Designing an antibody Fv against a Gordonia DUF3263 domain

This site asks a binder to cover bulky aromatic rings while accommodating both positive and negative charges. Tryptophan and tyrosines lie among arginines on one stretch of the target, while a helix on another mixes small hydrophobic side chains with acids and an arginine.

The target is a DUF3263 domain-containing protein from Gordonia, possibly just one domain of it: MVAFAQRWYRYGGGDPSDIMIEFGLSERDYFLRLRDALGDHQGLDPQTAADIAAVVARRLDELGPRTDGESLSRAASA

The starting Fv is: VH: EVKLEESGGGLVQPGGSMKLSCAASGFTFSSEWMDWVRQSPEKGLEWVAEIKTKPNNYATNYAESVKGRFTISRDDSRSVVYLQMNNLKPEDTGIYYCTGILFKYWGQGTTLTVSS VL: DIVLTQSPASLAVSLGQRATISCRASESVNFVGIDLLNWFQQKAGQPPKFLIYAASKLNSGVPARFSGSGSGTDFSLIIHPVEEDDTAVYFCQQILRLPTTFGGGTKLEIK

All structures here are modeled, so every effect on binding is a prediction rather than a measurement. HC and LC mark the antibody's heavy and light chains, each numbered sequentially. Each candidate is compared with the baseline, the best design so far.

1. What does LC G33D do? Prediction: the candidate is expected to bind about as well as the baseline. Gly33 in CDR-L1 only grazes target Arg7, and so does aspartate. The opposite charges form no salt bridge, and the mutation is not kept.

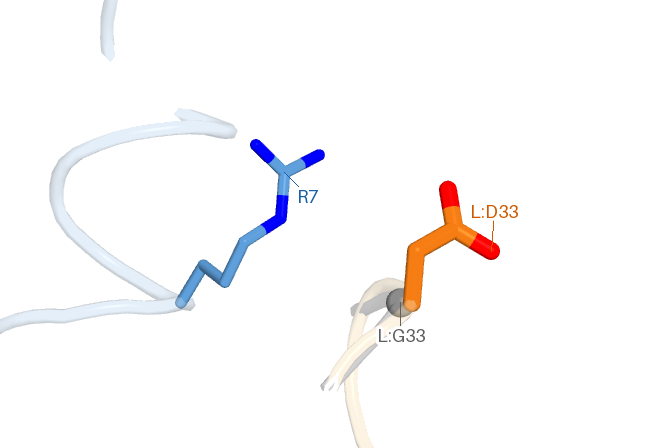
LC G33D beside target Arg7, with the old side chain gray, the new one orange and target residues blue. Dashes in these pictures mark polar contacts in a single prediction; the text goes by what most predictions agree on, which may be fewer bonds.

2. How does HC E32Y + LC V32L + LC L98P fare? Prediction: a much weaker binder is expected, and the baseline stays. HC Glu32 in CDR-H1 forms a salt bridge with target Arg58, which tyrosine cannot replace. LC Val32 contacts target Arg7, while LC Leu98 has no consistent contact. The candidate has no reliable pose, and no single mutation can be blamed.

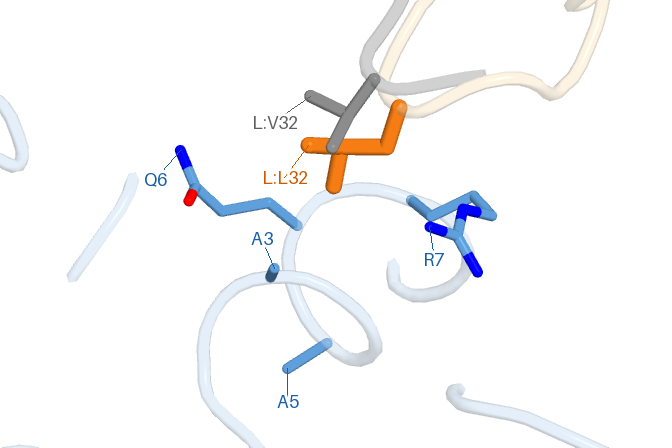
LC V32L laid onto the baseline pose, near target Gln6 and Arg7.

3. What follows from HC T28N? Prediction: expected binding is essentially unchanged. Thr28 in CDR-H1 brushes target Asp61; in a shifted pose, asparagine brushes target Tyr11 instead. Neither contact is substantial, and threonine stays.

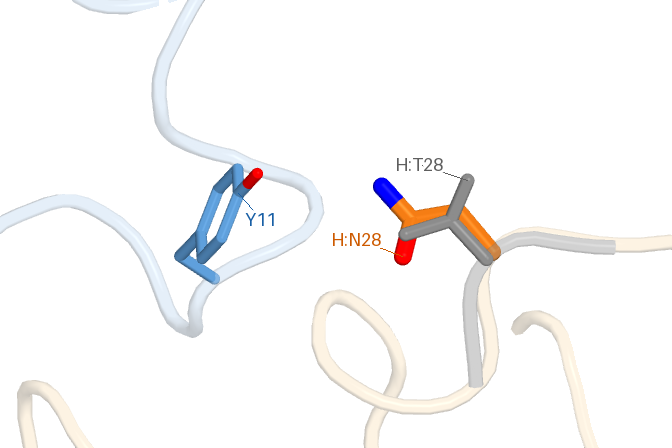
HC T28N near target Tyr11, with the old binder laid onto the new pose.

4. What happens with LC I34Q + LC L36I? Prediction: this is expected to be a weaker binder and is dropped. In CDR-L1, Ile34 packs against target Arg7, Trp8 and Tyr11, and Leu36 against Arg10 and Tyr11. A polar amide and altered branching may fit these rings and arginine stems less well, though no dependable pose emerges to show it.

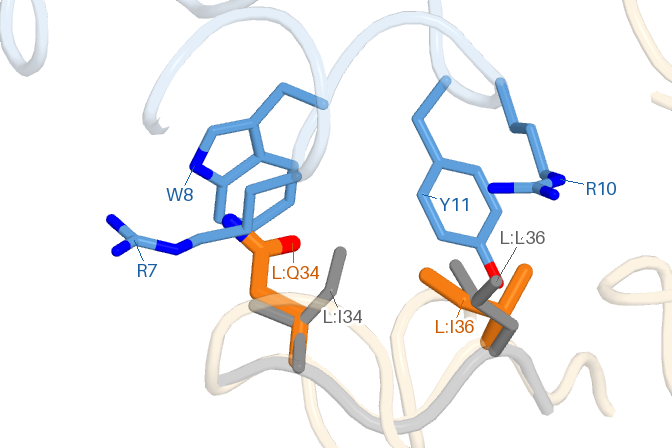
LC I34Q + LC L36I laid onto the baseline pose, with target Arg7, Trp8, Arg10 and Tyr11.

5. How does LC N59Q compare? Prediction: it should bind much like the baseline, which stands. Neither amide at this CDR-L2 position makes lasting contact with the target. The pose shifts, and HC Asn56 loses its hydrogen bond to the backbone of target Ala50, without evident cost.

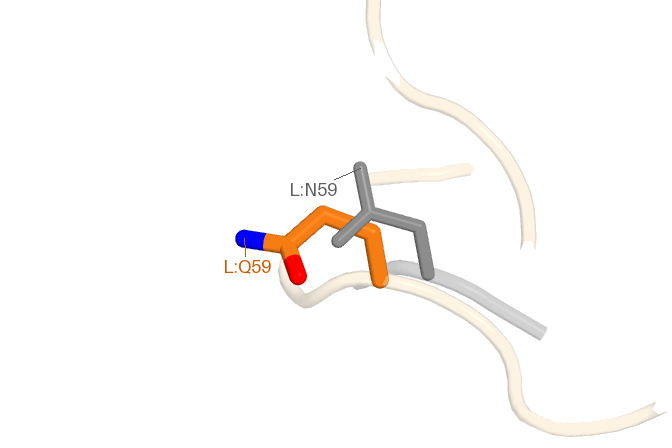
LC N59Q, with no target residue close enough to draw.

6. What does HC L102I bring? Prediction: little change in binding is expected. Leu102 in CDR-H3 rests against target Arg10 and Tyr11, whereas isoleucine meets target Asp51 in a different pose. The contacts do not explain the tie, and leucine is retained.

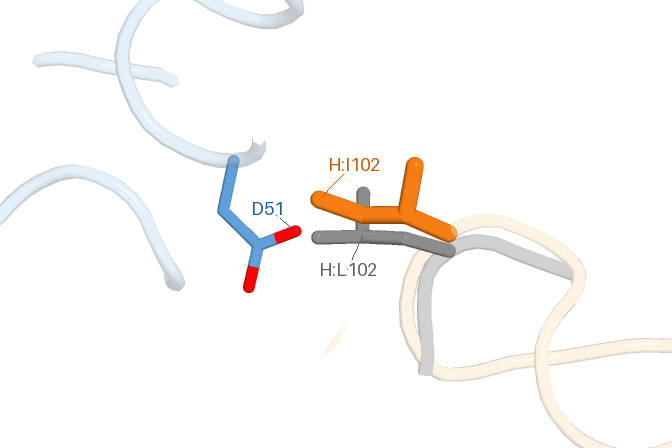
HC L102I beside target Asp51, with the old binder laid onto the new pose.

7. What about HC E32I + LC L36F? Prediction: the pair is expected to make a much weaker binder and is discarded. Isoleucine removes the charge that pairs with target Arg58, while phenylalanine may crowd the space LC Leu36 fills against target Arg10 and Tyr11. With the pose uncertain, either could be responsible.

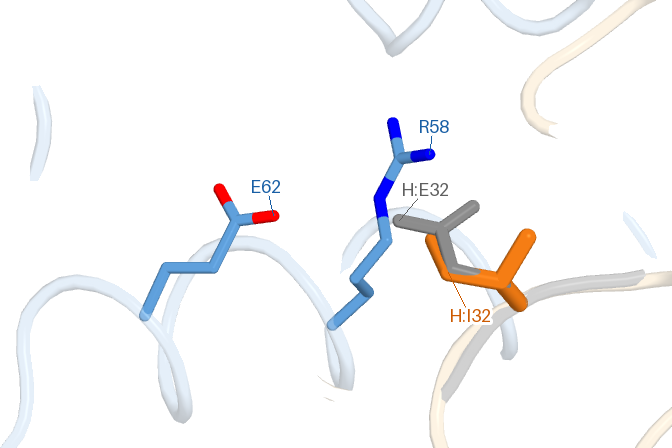
HC E32I laid onto the baseline pose, near target Arg58 and Glu62.

8. How does LC L37F + LC A54V + LC L96E perform? Prediction: expect a much weaker binder, so none is kept. The backbones of LC Leu37 and Ala54 hydrogen-bond to target Tyr11, and Ala54 in CDR-L2 also sits against Trp8 and Tyr11. LC Leu96 only skims target Arg10. Extra bulk near the rings is a plausible cause, but no trustworthy pose confirms it.

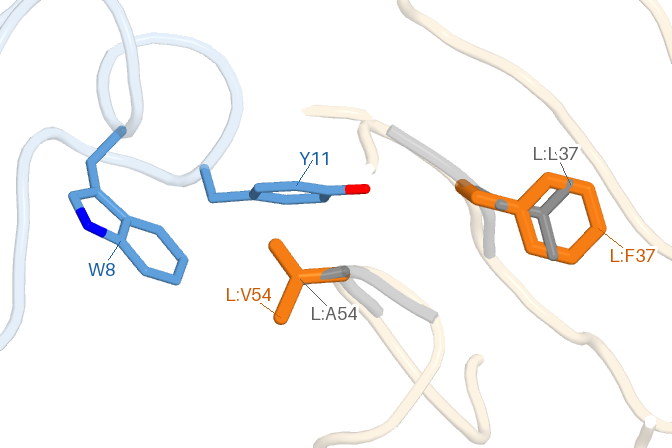
LC A54V + LC L37F laid onto the baseline pose, with target Trp8 and Tyr11.

9. What is the effect of HC S31Y? Prediction: expected binding stays level, and serine remains. Ser31 in CDR-H1 touches target Arg58; tyrosine also reaches Glu62 and Asp61, hydrogen-bonding to the latter. Losses may offset this: HC Trp33 leaves target Ala54, and the hydrogen bonds from HC Asn56 to target Ala50 and LC Leu37 to target Tyr11 disappear.

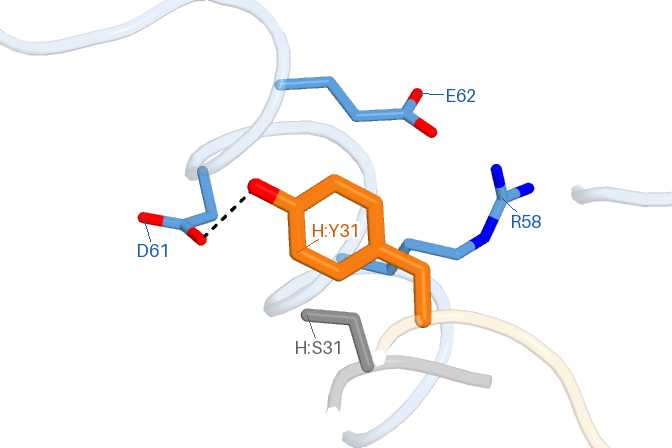
HC S31Y with target Arg58, Asp61 and Glu62.

10. Where does LC L36V + LC Y53R lead? Prediction: it is expected to be a much weaker binder and is set aside. LC Leu36 and framework Tyr53 both lie against target Tyr11. Shortening one and swapping the other's ring for a charged chain may strip that cover, although the pose is too uncertain to tell.

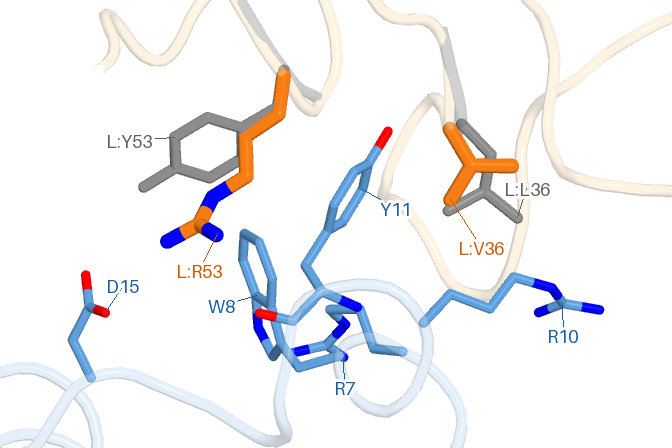
LC L36V + LC Y53R laid onto the baseline pose, with target Trp8, Arg10, Tyr11 and Asp15.

11. What does LC I95V change? Prediction: a comparable binder is expected, and the baseline holds. Ile95 in CDR-L3 packs against target Arg10 and Tyr11, its backbone hydrogen-bonding to Arg10. In a different pose, valine merely brushes target Ala54 and Arg58. These contacts leave the tie unexplained.

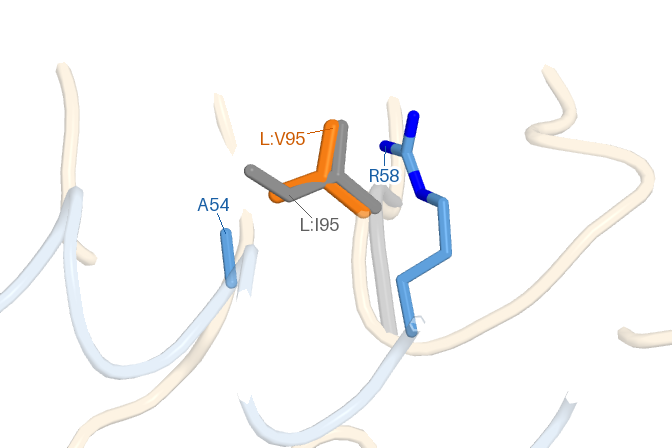
LC I95V near target Ala54 and Arg58, with the old binder laid onto the new pose.

12. How does HC I101Y + LC V32L + LC L37Q fare? Prediction: it is expected to be a stronger binder and becomes the baseline. In CDR-H3, Ile101 has no regular contact, but tyrosine lays its ring against target Arg58 and hydrogen-bonds to Glu62. LC Leu32 extends valine's packing on target Arg7 to Gln6. LC Gln37 keeps the backbone hydrogen bond to target Tyr11, which needs no particular side chain. The added contacts may explain the gain, but no mutation is isolated. LC V32L also appears in candidate 2, so its company matters.

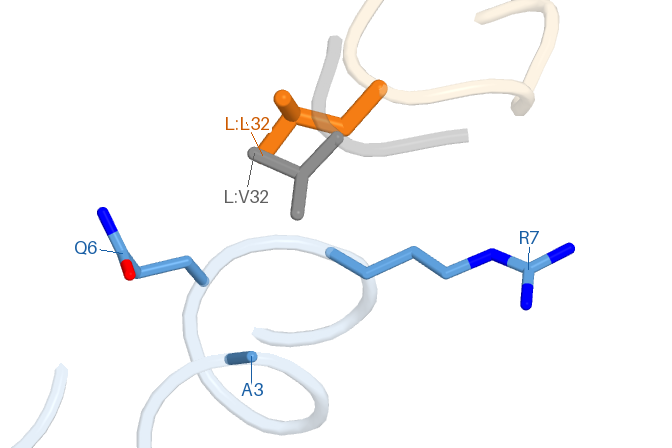
LC V32L with target Ala3, Gln6 and Arg7.

13. What comes of HC E32Y + LC R97K? Prediction: a weaker binder is expected, with no reliable pose, and both mutations are dropped. LC Arg97 in CDR-L3 has no persistent target contact, so suspicion falls on losing the HC Glu32 salt bridge to target Arg58. Candidates 2 and 7 fit that inference, though each carries other mutations too.

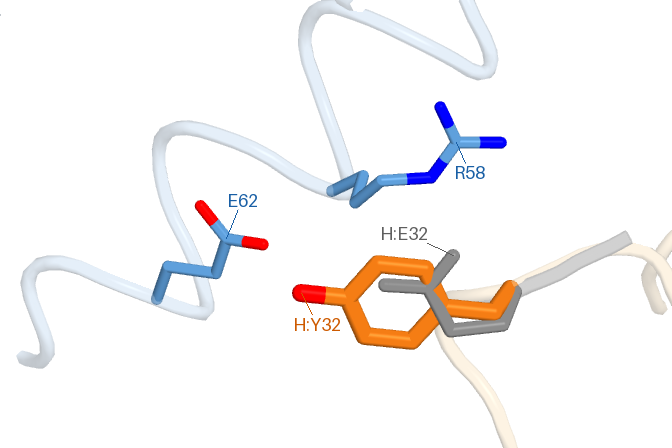
HC E32Y laid onto the baseline pose, near target Arg58 and Glu62.

14. What happens with HC L102P? Prediction: this candidate is expected to be a much stronger binder and is the new baseline. Proline keeps leucine's contact with target Tyr11 but releases Arg10. HC Tyr101 moves from target Arg58 onto Arg10, and HC Trp33 gains target Tyr9. HC Glu32 stops packing on Arg58 but keeps its salt bridge and escapes the like charge of target Glu62. Proline restricts the backbone and may settle CDR-H3 into a better-fitting shape, something the isoleucine of candidate 6 cannot enforce.

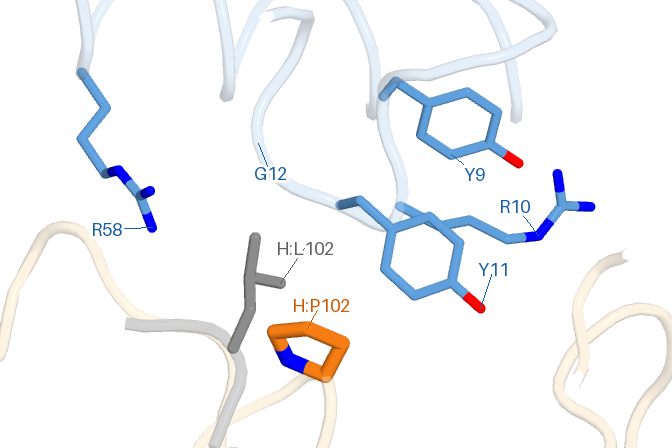
HC L102P with target Tyr9, Arg10, Tyr11 and Arg58.

15. How does HC S31L + LC F31Q compare? Prediction: expect a stronger binder; both mutations are kept. Where serine touches only target Arg58, HC Leu31 packs along Ala57, Arg58 and Asp61, with a backbone hydrogen bond to Arg58. In CDR-L1, glutamine trades phenylalanine's contact with target Gln6 for a hydrogen bond to Arg10. HC Thr28 now hydrogen-bonds to target Asp61, and HC Glu32 packs on Arg58 again. HC Trp33 loses target Tyr9, and LC Leu32 loses a backbone hydrogen bond to target Arg7. Either mutation, or both, may supply the gain.

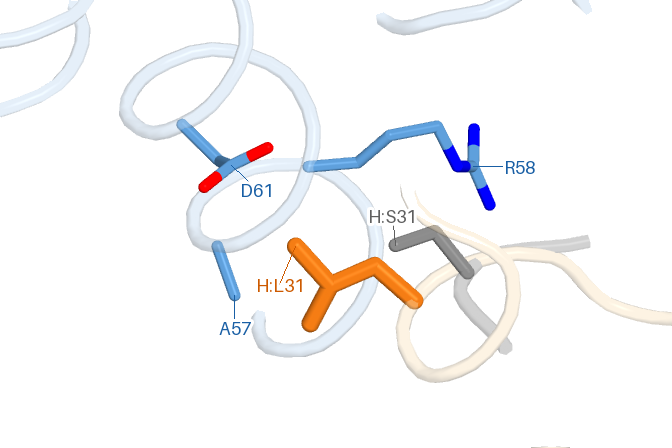
HC S31L with target Ala57, Arg58 and Asp61.

The best design overall is candidate 15, carrying HC S31L + HC I101Y + HC L102P + LC F31Q + LC V32L + LC L37Q. It has a confidently modeled interface and is expected to be a much stronger binder than the starting Fv.

Its sequence is: VH: EVKLEESGGGLVQPGGSMKLSCAASGFTFSLEWMDWVRQSPEKGLEWVAEIKTKPNNYATNYAESVKGRFTISRDDSRSVVYLQMNNLKPEDTGIYYCTGYPFKYWGQGTTLTVSS VL: DIVLTQSPASLAVSLGQRATISCRASESVNQLGIDLQNWFQQKAGQPPKFLIYAASKLNSGVPARFSGSGSGTDFSLIIHPVEEDDTAVYFCQQILRLPTTFGGGTKLEIK

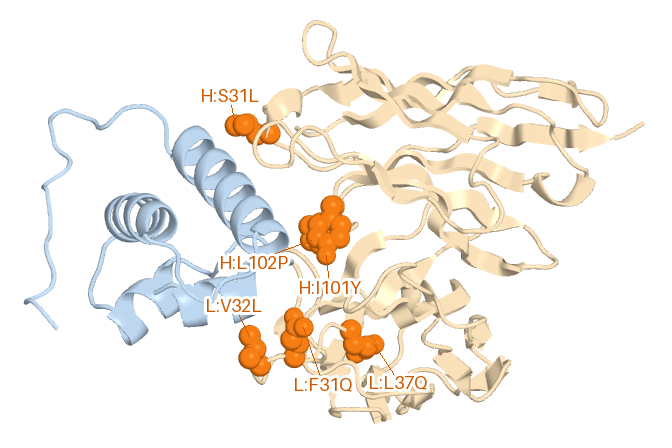
The final complex, with the target pale blue, the binder pale orange and side chains that differ from the start as orange spheres.

Around target Arg7, Trp8, Arg10 and Tyr11, the predictions favor close nonpolar packing: LC Leu32, Ile34, Leu36 and Ile95, aromatic LC Tyr53 and small LC Ala54. Hydrogen bonds complete this patch, from LC Asn38 and the backbones of LC Gln37 and Ala54 to Tyr11, and from LC Gln31 to Arg10. In CDR-H3, the clearest single gain comes from proline at HC 102, next to Tyr101.

Along the target helix, they favor an acid at HC 32 for Arg58, even with Glu62 nearby, and leucine at HC 31. HC Lys52 and Asn56 supply charge and hydrogen bonding for target Asp51, while HC Trp33 and Pro55 cover target Ala54.

The predictions argue against removing the HC 32 charge or reshaping the LC 34, 36, 53 and 54 cluster, though those warnings all rest on combined mutations. The substitutions tried at the fringe, at LC 33, LC 59 and HC 28, bring no predicted benefit.